# Designing a minibinder against a RelE/ParE family toxin

The target is a bacterial type II toxin-antitoxin system RelE/ParE family toxin.

Target sequence: MEFIEFSHFAKNLSLLGDDDEYLDLQLHLMERPESGAVIPGSGGLRKLRWAGSGRGKRGGLRLIYYYVTAEGQILLLHLYAKNEMEDLDSQMTRQLKQLVTEHLV

Starting binder sequence: MLSFEEILDLMESVFSQFKGKDVEEAFRRLSKSEKRQIVEALIQFANFKRKKRRLFSPEERRELDEMYERVTRLMREVRKALRQ

Computed backbone of the complex, before any changes:
């Protein structure tokens, strides 16, 4: 399993609190790469609700990712807090879908 | 890419770091770099098991399954430490 960090994820990585929370997220996805629900109409983007448990901060994070099953890759596309963004808008969804398409070519 | 023997040796080296210890407590005391190294080793084993199964004899598959059970138990304790 290879984890590939895209810019919207990397910019918001600090929302995970610390390195231990990120390591736990990686282990979760290694065990259950299909645990995030597929976003309808997105071409296979998945949304995972992540409730961090480390430093007493409440979770409520959303991870957008793509699982490349043939290659065993997780494309970490976006990370955001639920209260700052209710849902991905169509423009962001289209942008992330394009990034996946470009990665796969 | 690690061979069958190399991946088993890697896992045994990981297990040896926790021998006779409370795994959760011992893992929590590791440095950032050491924690990352343990997590990366666990991921390497999962990748190896997933990609290589057709290449192994029935006996080798049995060894991998037994190792997977040990890895699963270790991973539960490691995740407890990571979540605290």
């Amino acid at each position: 399993m290879e984890f590939i960090e895209f810019s919207h994820f990397a910019k918001n990585l600090s929302l995970l609190g610390d390195d231990d929370e990120y390591l736990d997220l990686q282990l979760h996805l290694m065990e259950r790469p299909e645990s995030g629900a597929v976003i309808p109409g997105s071409g296979g983007l998945r949304k995972l609700r992540w409730a961090g448990s480390g430093r007493g901060k409440r979770g409520g994070l959303r991870l957008i990712y793509y699982y490349v099953t043939a290659e065993g890759q997780i494309l970490l596309l976006h990370l955001y807090a639920k209260n700052e963004m209710e849902d991905l808008d169509s423009q962001m969804t289209r942008q992330l879908k394009q990034l996946v398409t470009e990665h796969l070519v | 890419m690690l061979s069958f023997e190399e991946i088993l040796d890697l896992m045994e080296s990981v297990f040896s770091q926790f021998k006779g210890k409370d795994v959760e407590e011992a893992f929590r005391r590791l440095s950032k770099s050491e924690k990352r190294q343990i997590v990366e080793a666990l991921i390497q084993f999962a990748n190896f098991k997933r990609k290589k199964r057709r290449l192994f004899s029935p006996e080798e598959r049995r060894e991998l399954d037994e190792m997977y059970e040990r890895v699963t138990r270790l991973m539960r304790e490691v995740r407890k430490a990571l979540r605290q």

Every structure and effect described here comes from comparing computed models, not from measurement.

## Round 1: N47S/L82F

Binder Asn47 lies in helix 3 and Leu82 in helix 4. The starting design, the first parent sequence, docks too uncertainly to assign them contacts. True or false: the N47S/L82F variant is predicted to bind less tightly than its parent.

True. Its placement is also uncertain, so contacts cannot explain the decline. The parent stays.

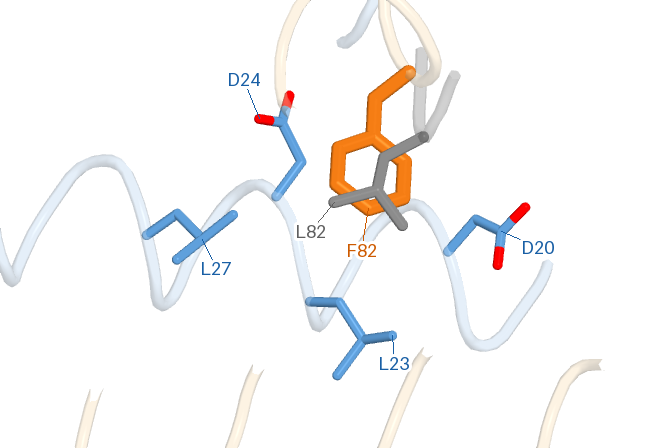
L82F near target Asp20, Leu23, Asp24 and Leu27, with the old side chain gray, the new one orange and target residues blue. In every panel, a dashed line is a polar contact in that particular model; the description keeps to bonds found in a majority of the models.

## Round 2: V78K/R79K

Binder Val78 and Arg79, neighbors in helix 4, have no known partners. If both became lysine, would you expect a stronger or weaker binder?

Weaker, by prediction, so neither is kept. Lysine at 78 replaces a hydrophobic side chain with a charge, but no dependable pose shows whether that matters.

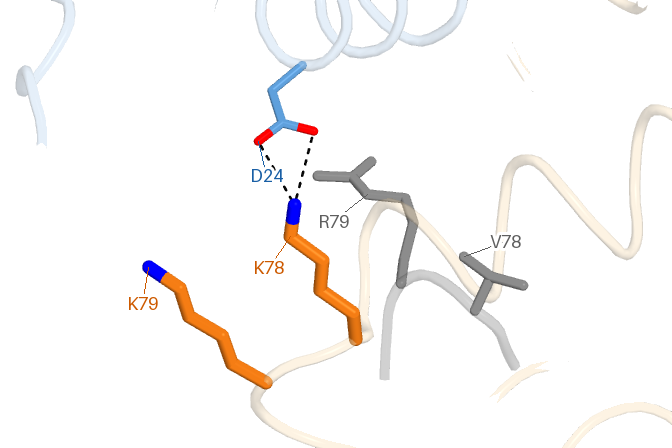
V78K/R79K near target Asp24, with the old binder superposed on the new pose.

## Round 3: K32L/A46I/R79A

Binder Lys32 and Ala46 in helix 3, like Arg79, have no assigned contacts. How would predicted binding shift with K32L/A46I/R79A?

It would likely weaken. Trading positive charges for nonpolar surface yields no settled docking, and the cause is unclear. The parent stands.

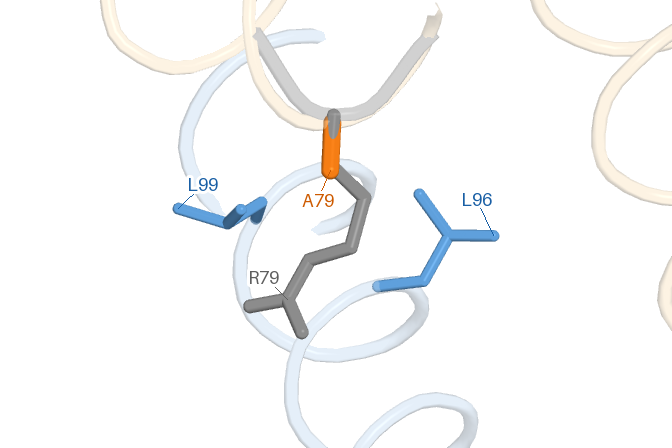
R79A near target Leu96 and Leu99, with the old binder superposed on the new pose.

## Round 4: K32E/R83L

Suppose binder Lys32 became glutamate and Arg83, in helix 4, leucine, both from undetermined surroundings. Would the modelled binder become poorer?

Yes, and the pair is dropped. Losing positive charge may be unhelpful against this acid-rich target, though there are no trustworthy contacts to confirm it.

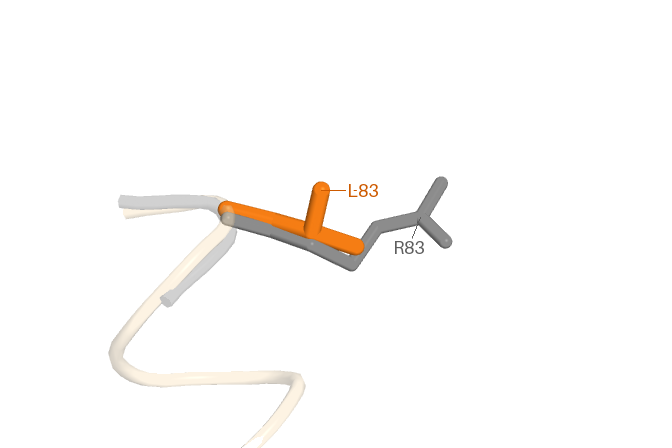
R83L, with the old binder superposed on the new pose and no target residue close enough to draw.

## Round 5: L42I/R79Q

Binder Leu42, in helix 3, and Arg79 have no defined partners. True or false: L42I/R79Q is predicted to bind less tightly than the parent sequence.

False; predicted binding is roughly equal. With both designs poorly placed, the tie says little about either position, and the parent remains.

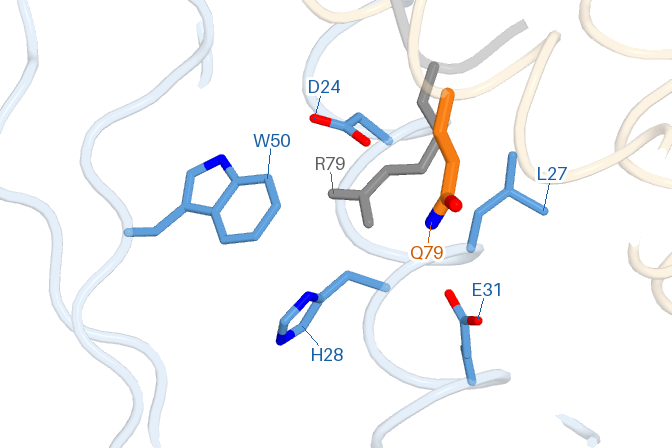
R79Q near target Asp24, Leu27, His28, Glu31 and Trp50.

## Round 6: R50Y/R79P

The contacts of binder Arg50, in helix 3, are as uncertain as those of Arg79. If R50Y/R79P were made, would you predict a stronger or weaker binder?

Weaker. Docking stays unresolved, and proline, lacking a backbone NH, may disturb helix 4. Both substitutions are discarded.

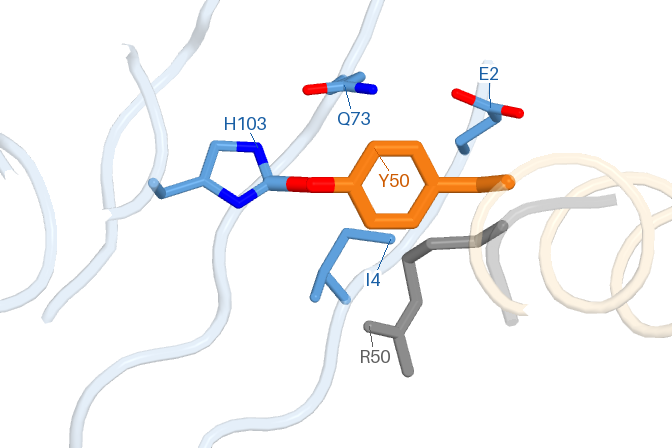
R50Y near target Glu2, Ile4, Gln73 and His103, with the old binder superposed on the new pose.

## Round 7: I43M/K51R

Binder Ile43 and Lys51 lie in helix 3, without established contacts. How would modelled binding shift with I43M/K51R?

It would probably strengthen, and this becomes the parent sequence. A credible pose emerges, with Met43 resting against target Phe3, Gln26 and Met30, while Arg51 has no persistent partner. Flexible, unbranched methionine plausibly fits this largely nonpolar patch better than isoleucine, though its effect is not isolated.

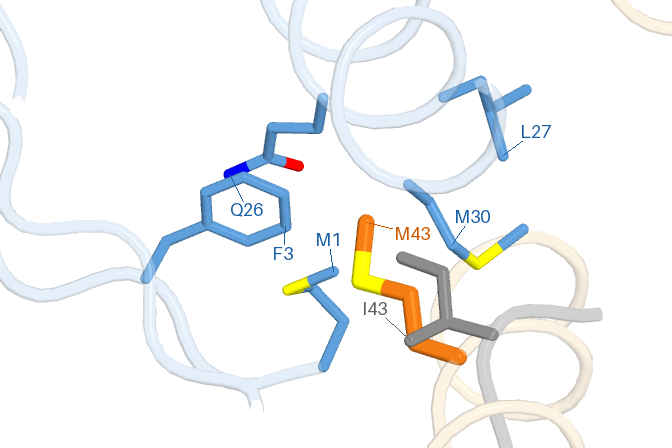
I43M near target Met1, Phe3, Gln26, Leu27 and Met30.

## Round 8: M75N/R83Q

In helix 4, binder Met75 lies against target Leu27, Met30 and Glu31, and Arg83 forms a salt bridge with target Asp24. Suppose M75N/R83Q were present. Would the predicted binder become poorer?

Yes, far poorer, and its pose becomes unreliable. Short, polar asparagine probably cannot cover the hydrophobic surface, and glutamine has no charge to offer Asp24. The parent is retained.

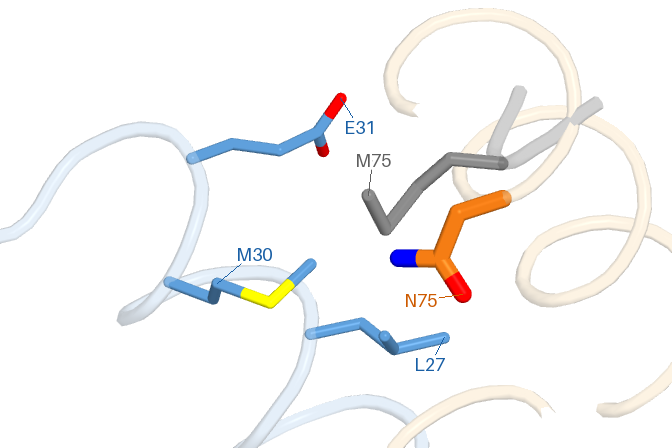
M75N superposed on the earlier pose, near target Leu27, Met30 and Glu31.

## Round 9: M43Q/R83L

Binder Met43 touches target Phe3, Gln26 and Met30, while Arg83 pairs with target Asp24. True or false: M43Q/R83L is predicted to bind less tightly than the parent.

True, by a wide margin, so it is set aside. The docking loses definition. Glutamine resembles methionine in size but brings an amide to a greasy patch, and leucine cannot form a salt bridge. Either could be responsible.

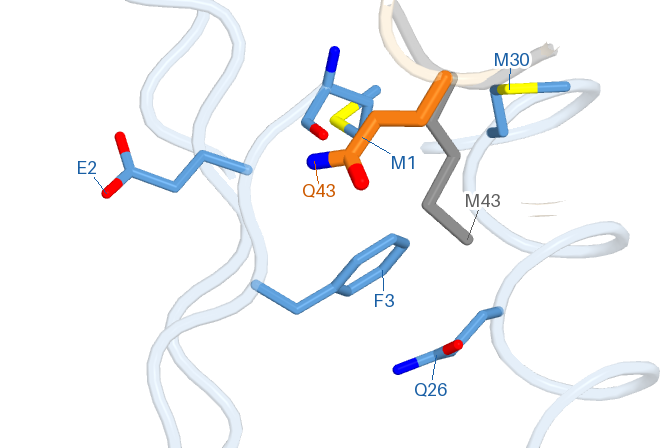
M43Q superposed on the earlier pose, near target Met1, Glu2, Phe3, Gln26 and Met30.

## Round 10: K19E/N47L

Binder Lys19, in a loop, has no lasting target contact, and Asn47 only grazes target Met1. If K19E/N47L were made, would you expect a stronger or weaker binder?

Stronger, in the model, and both are carried forward. Glu19 stays clear of the target and Leu47 still just brushes Met1, but binder Arg50 gains a hydrogen bond to the target's Thr69 backbone. The benefit may be indirect, since the substituted residues' contacts do not explain it.

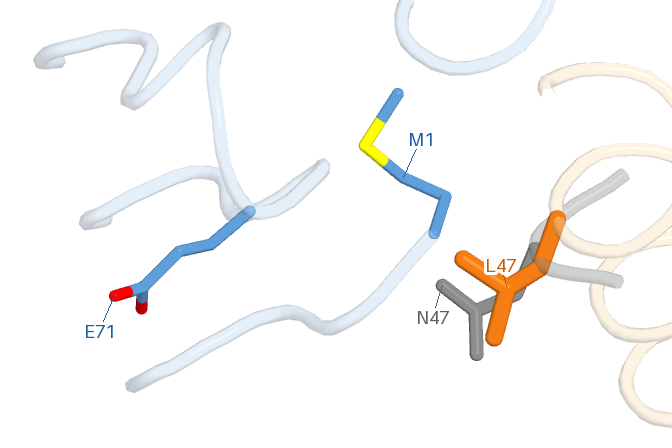
N47L near target Met1 and Glu71.

## Round 11: V39R/M43Y

Binder Val39, in helix 3, nestles against target Leu23 and Leu27. Met43 keeps its packing and now shares a backbone hydrogen bond with target Met1. How would predicted binding shift with V39R/M43Y?

It would likely weaken sharply, leaving no clear pose. Arginine would push a long, charged chain against the leucines, and tyrosine may be too rigid and bulky for methionine's place. The parent stays.

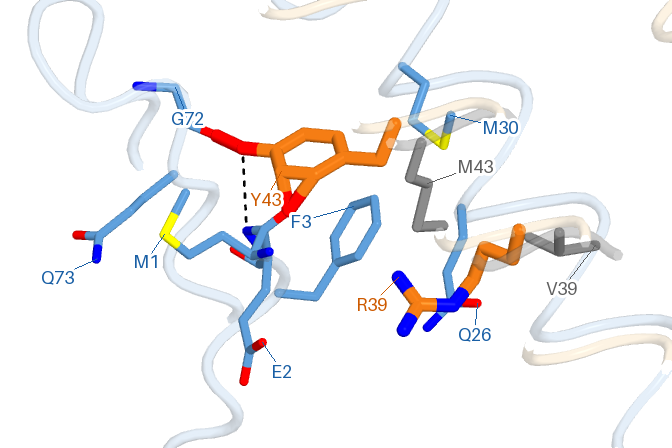
V39R/M43Y near target Met1, Glu2, Phe3, Gln26, Met30, Gly72 and Gln73.

## Round 12: K35Q/R83N

Binder Lys35, in helix 3, lies against target Asp20 in a salt bridge, and Arg83 bridges to target Asp24. Suppose K35Q/R83N were present. Would the modelled binder become poorer?

Yes, much poorer, with uncertain docking, and it is dropped. Neutral amides probably cannot replace the charge pairing along this acidic target helix.

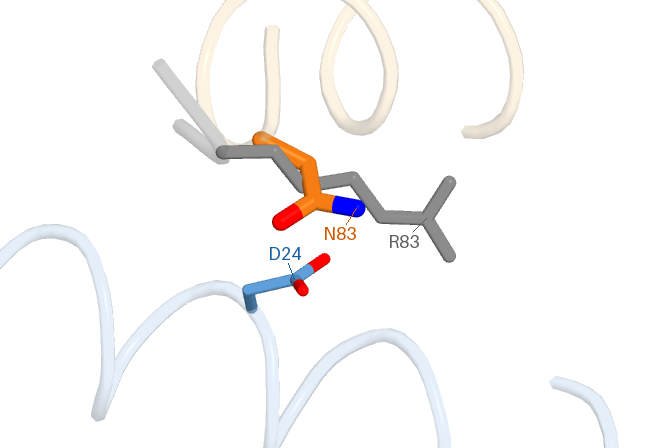
R83N near target Asp24.

## Round 13: R50Q/M75W

Binder Arg50 hydrogen-bonds to target Tyr67 and the Thr69 backbone, while Met75 covers target Leu27, Met30 and Glu31. True or false: R50Q/M75W is predicted to bind less tightly than the parent sequence.

True, far less tightly, and the pose is no longer dependable. Glutamine may not reproduce arginine's bonding geometry, and tryptophan, although hydrophobic, may crowd the target helix. Neither is kept.

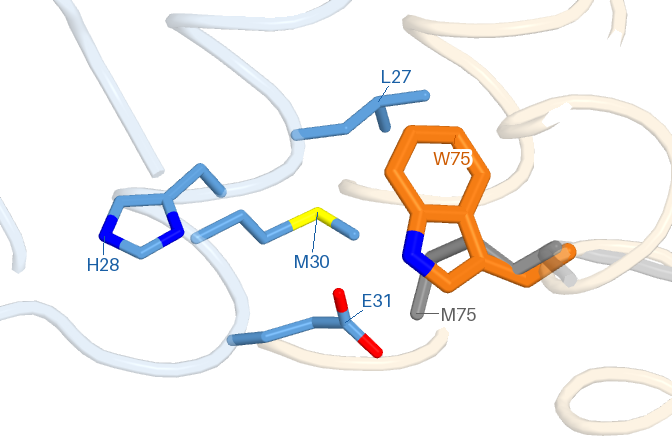
M75W superposed on the earlier pose, near target Leu27, His28, Met30 and Glu31.

## Round 14: K32H/A46Y

Binder Lys32 leans on target Asp19 and forms a salt bridge with it, and Ala46 touches target Met30. If K32H/A46Y were made, would you predict a stronger or weaker binder?

Neither; it is comparable, and the parent stands. His32 touches Asp19 without the salt bridge, and Tyr46 still meets Met30. Binder Arg50 trades its Thr69 bond for one to the target's Met30 backbone and contact with target Pro33, while binder Met75 leaves Met30. Gains and losses may cancel.

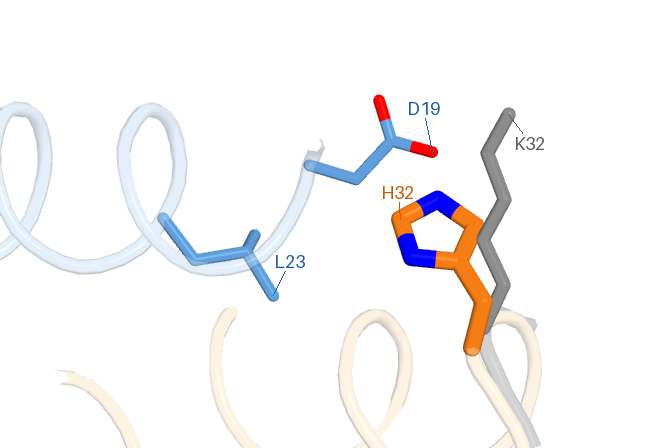
K32H near target Asp19 and Leu23.

## Round 15: R50V/R79E

Binder Arg50 bonds to target Tyr67 and Thr69. Arg79 forms salt bridges with target Asp24 and Glu31 and lies across Leu27 and His28. How would modelled binding shift with R50V/R79E?

It would likely weaken greatly, and the variant, now without a firm pose, is discarded. Valine's side chain cannot hydrogen-bond, and glutamate at 79 would probably repel the acids that arginine attracts.

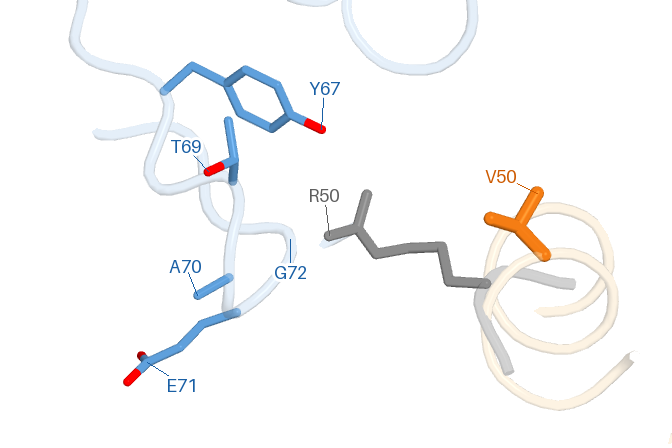
R50V superposed on the earlier pose, near target Tyr67, Thr69, Ala70, Glu71 and Gly72.

## Round 16: R50Q/L82N

Binder Leu82 sits against target Asp20, Leu23 and Asp24, and Arg50 has its bonds to Tyr67 and Thr69. Suppose R50Q/L82N were present. Would the predicted binder become poorer?

Yes, far poorer and unreliably placed, so the parent remains. Asparagine probably forfeits hydrophobic contact with Leu23. Glutamine at 50 is again suspect, but is never tested alone.

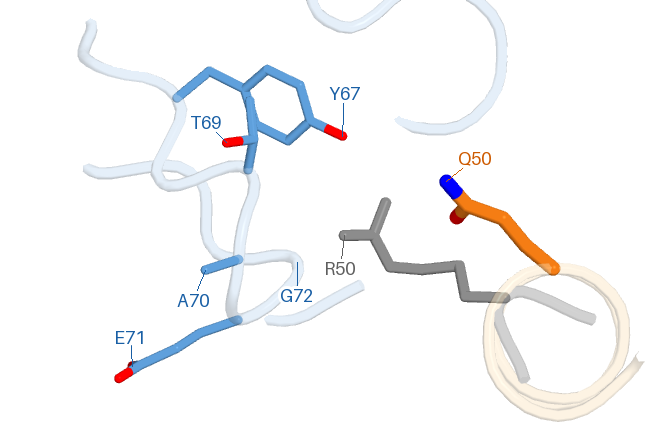
R50Q superposed on the earlier pose, near target Tyr67, Thr69, Ala70, Glu71 and Gly72.

## Round 17: L42V/R79Y

Binder Leu42 lightly touches target Leu27 and Met30, while Arg79 spans target Asp24, Leu27, His28 and Glu31. True or false: L42V/R79Y is predicted to bind less tightly than the parent.

True, and substantially, with no secure docking. Tyrosine gives up the salt bridges, and valine may fill the space less well or form a poorer helix. The parent is unchanged.

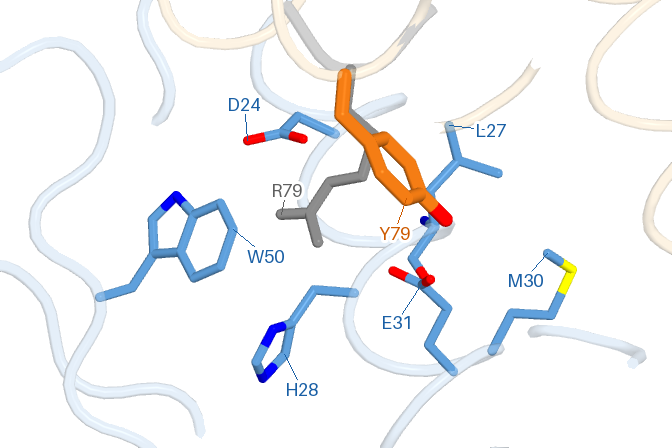
R79Y superposed on the earlier pose, near target Asp24, Leu27, His28, Met30, Glu31 and Trp50.

## Round 18: A46E/R50H

Binder Ala46 touches target Met30, and Arg50 bonds to target Tyr67 and the Thr69 backbone. If A46E/R50H were made, would you expect a stronger or weaker binder?

Much stronger, by prediction, and this becomes the parent sequence. Glu46 contacts target Met1 and Met30 and hydrogen-bonds to the Met1 backbone. His50 gives up Tyr67 but bonds to the Thr69 and Gly72 backbones and rests on Gly72. Binder Leu47 also settles against target Met1, Glu2 and Gly72.

Histidine's compact, hydrogen-bonding ring may let helix 3 sit closer than the other residues tried at 50 allow, although Glu46 could share the credit.

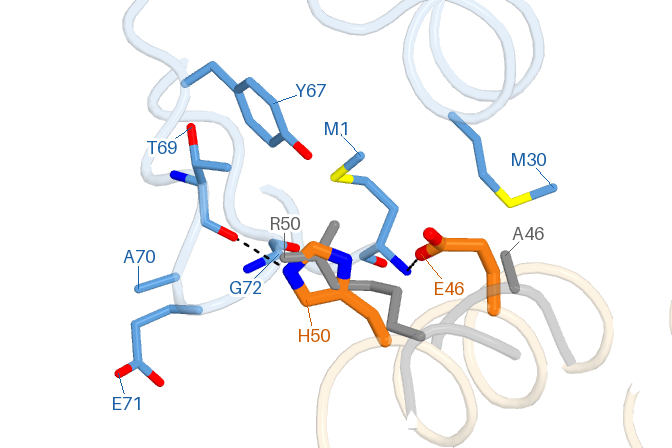
A46E/R50H near target Met1, Met30, Tyr67, Thr69, Ala70, Glu71 and Gly72.

## Round 19: S33G/A41K/V78L

Binder Ser33 and Ala41, in helix 3, make no consistent target contact, and Val78 skims target Leu27. How would predicted binding shift with S33G/A41K/V78L?

It would probably strengthen, and all three are kept. Gly33 and Lys41 still lack partners, and Leu78 only skims Leu27. Binder Arg76 takes over the salt bridge to target Glu31 from Arg79, and Glu46 loses its Met1 contacts. These shifts do not clearly explain the gain.

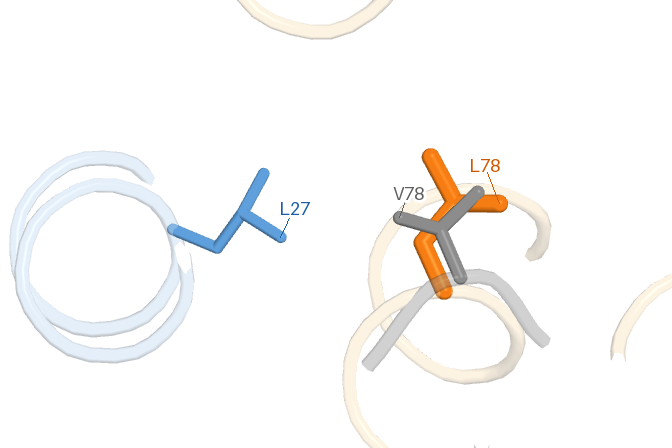
V78L near target Leu27.

## What this target wants from a binder

The best design carries K19E/S33G/A41K/I43M/A46E/N47L/R50H/K51R/V78L and is predicted to bind far better than the start.

Final binder sequence: MLSFEEILDLMESVFSQFEGKDVEEAFRRLSKGEKRQIVEKLMQFELFKHRKRRLFSPEERRELDEMYERVTRLMRELRKALRQ

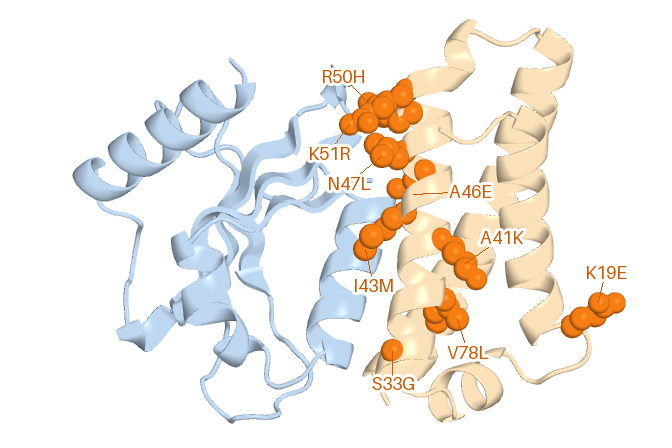
The final complex, with the target pale blue, the binder pale orange and side chains that differ from the start as orange spheres.

The predictions favor a hydrophobic center on binder helices 3 and 4. Val39, Met43, Met75 and Leu82 together cover target Phe3, Leu23, Leu27 and Met30, with flexible methionine apparently suiting 43 and 75.

Around that center, the models favor positive side chains facing the target's acids. Binder Lys35 pairs with Asp20, Arg36 with Asp19, Arg76 with Glu31, and Arg79 and Arg83 with Asp24. Arg51, initially without a partner, now reaches Glu2 and Glu71.

Further along helix 3, they favor a compact hydrogen-bonding ring, binder His50, against the target's Thr69 and Gly72 backbones, with Leu47 against Met1 and Glu2, and Glu46 against Met30.

The predictions disfavor polar or charged residues in the center, large aromatics at 43 or 75, glutamine or valine at 50, and loss of positive charge at 35, 79 or 83. Because every round combines substitutions, these individual preferences remain inferences.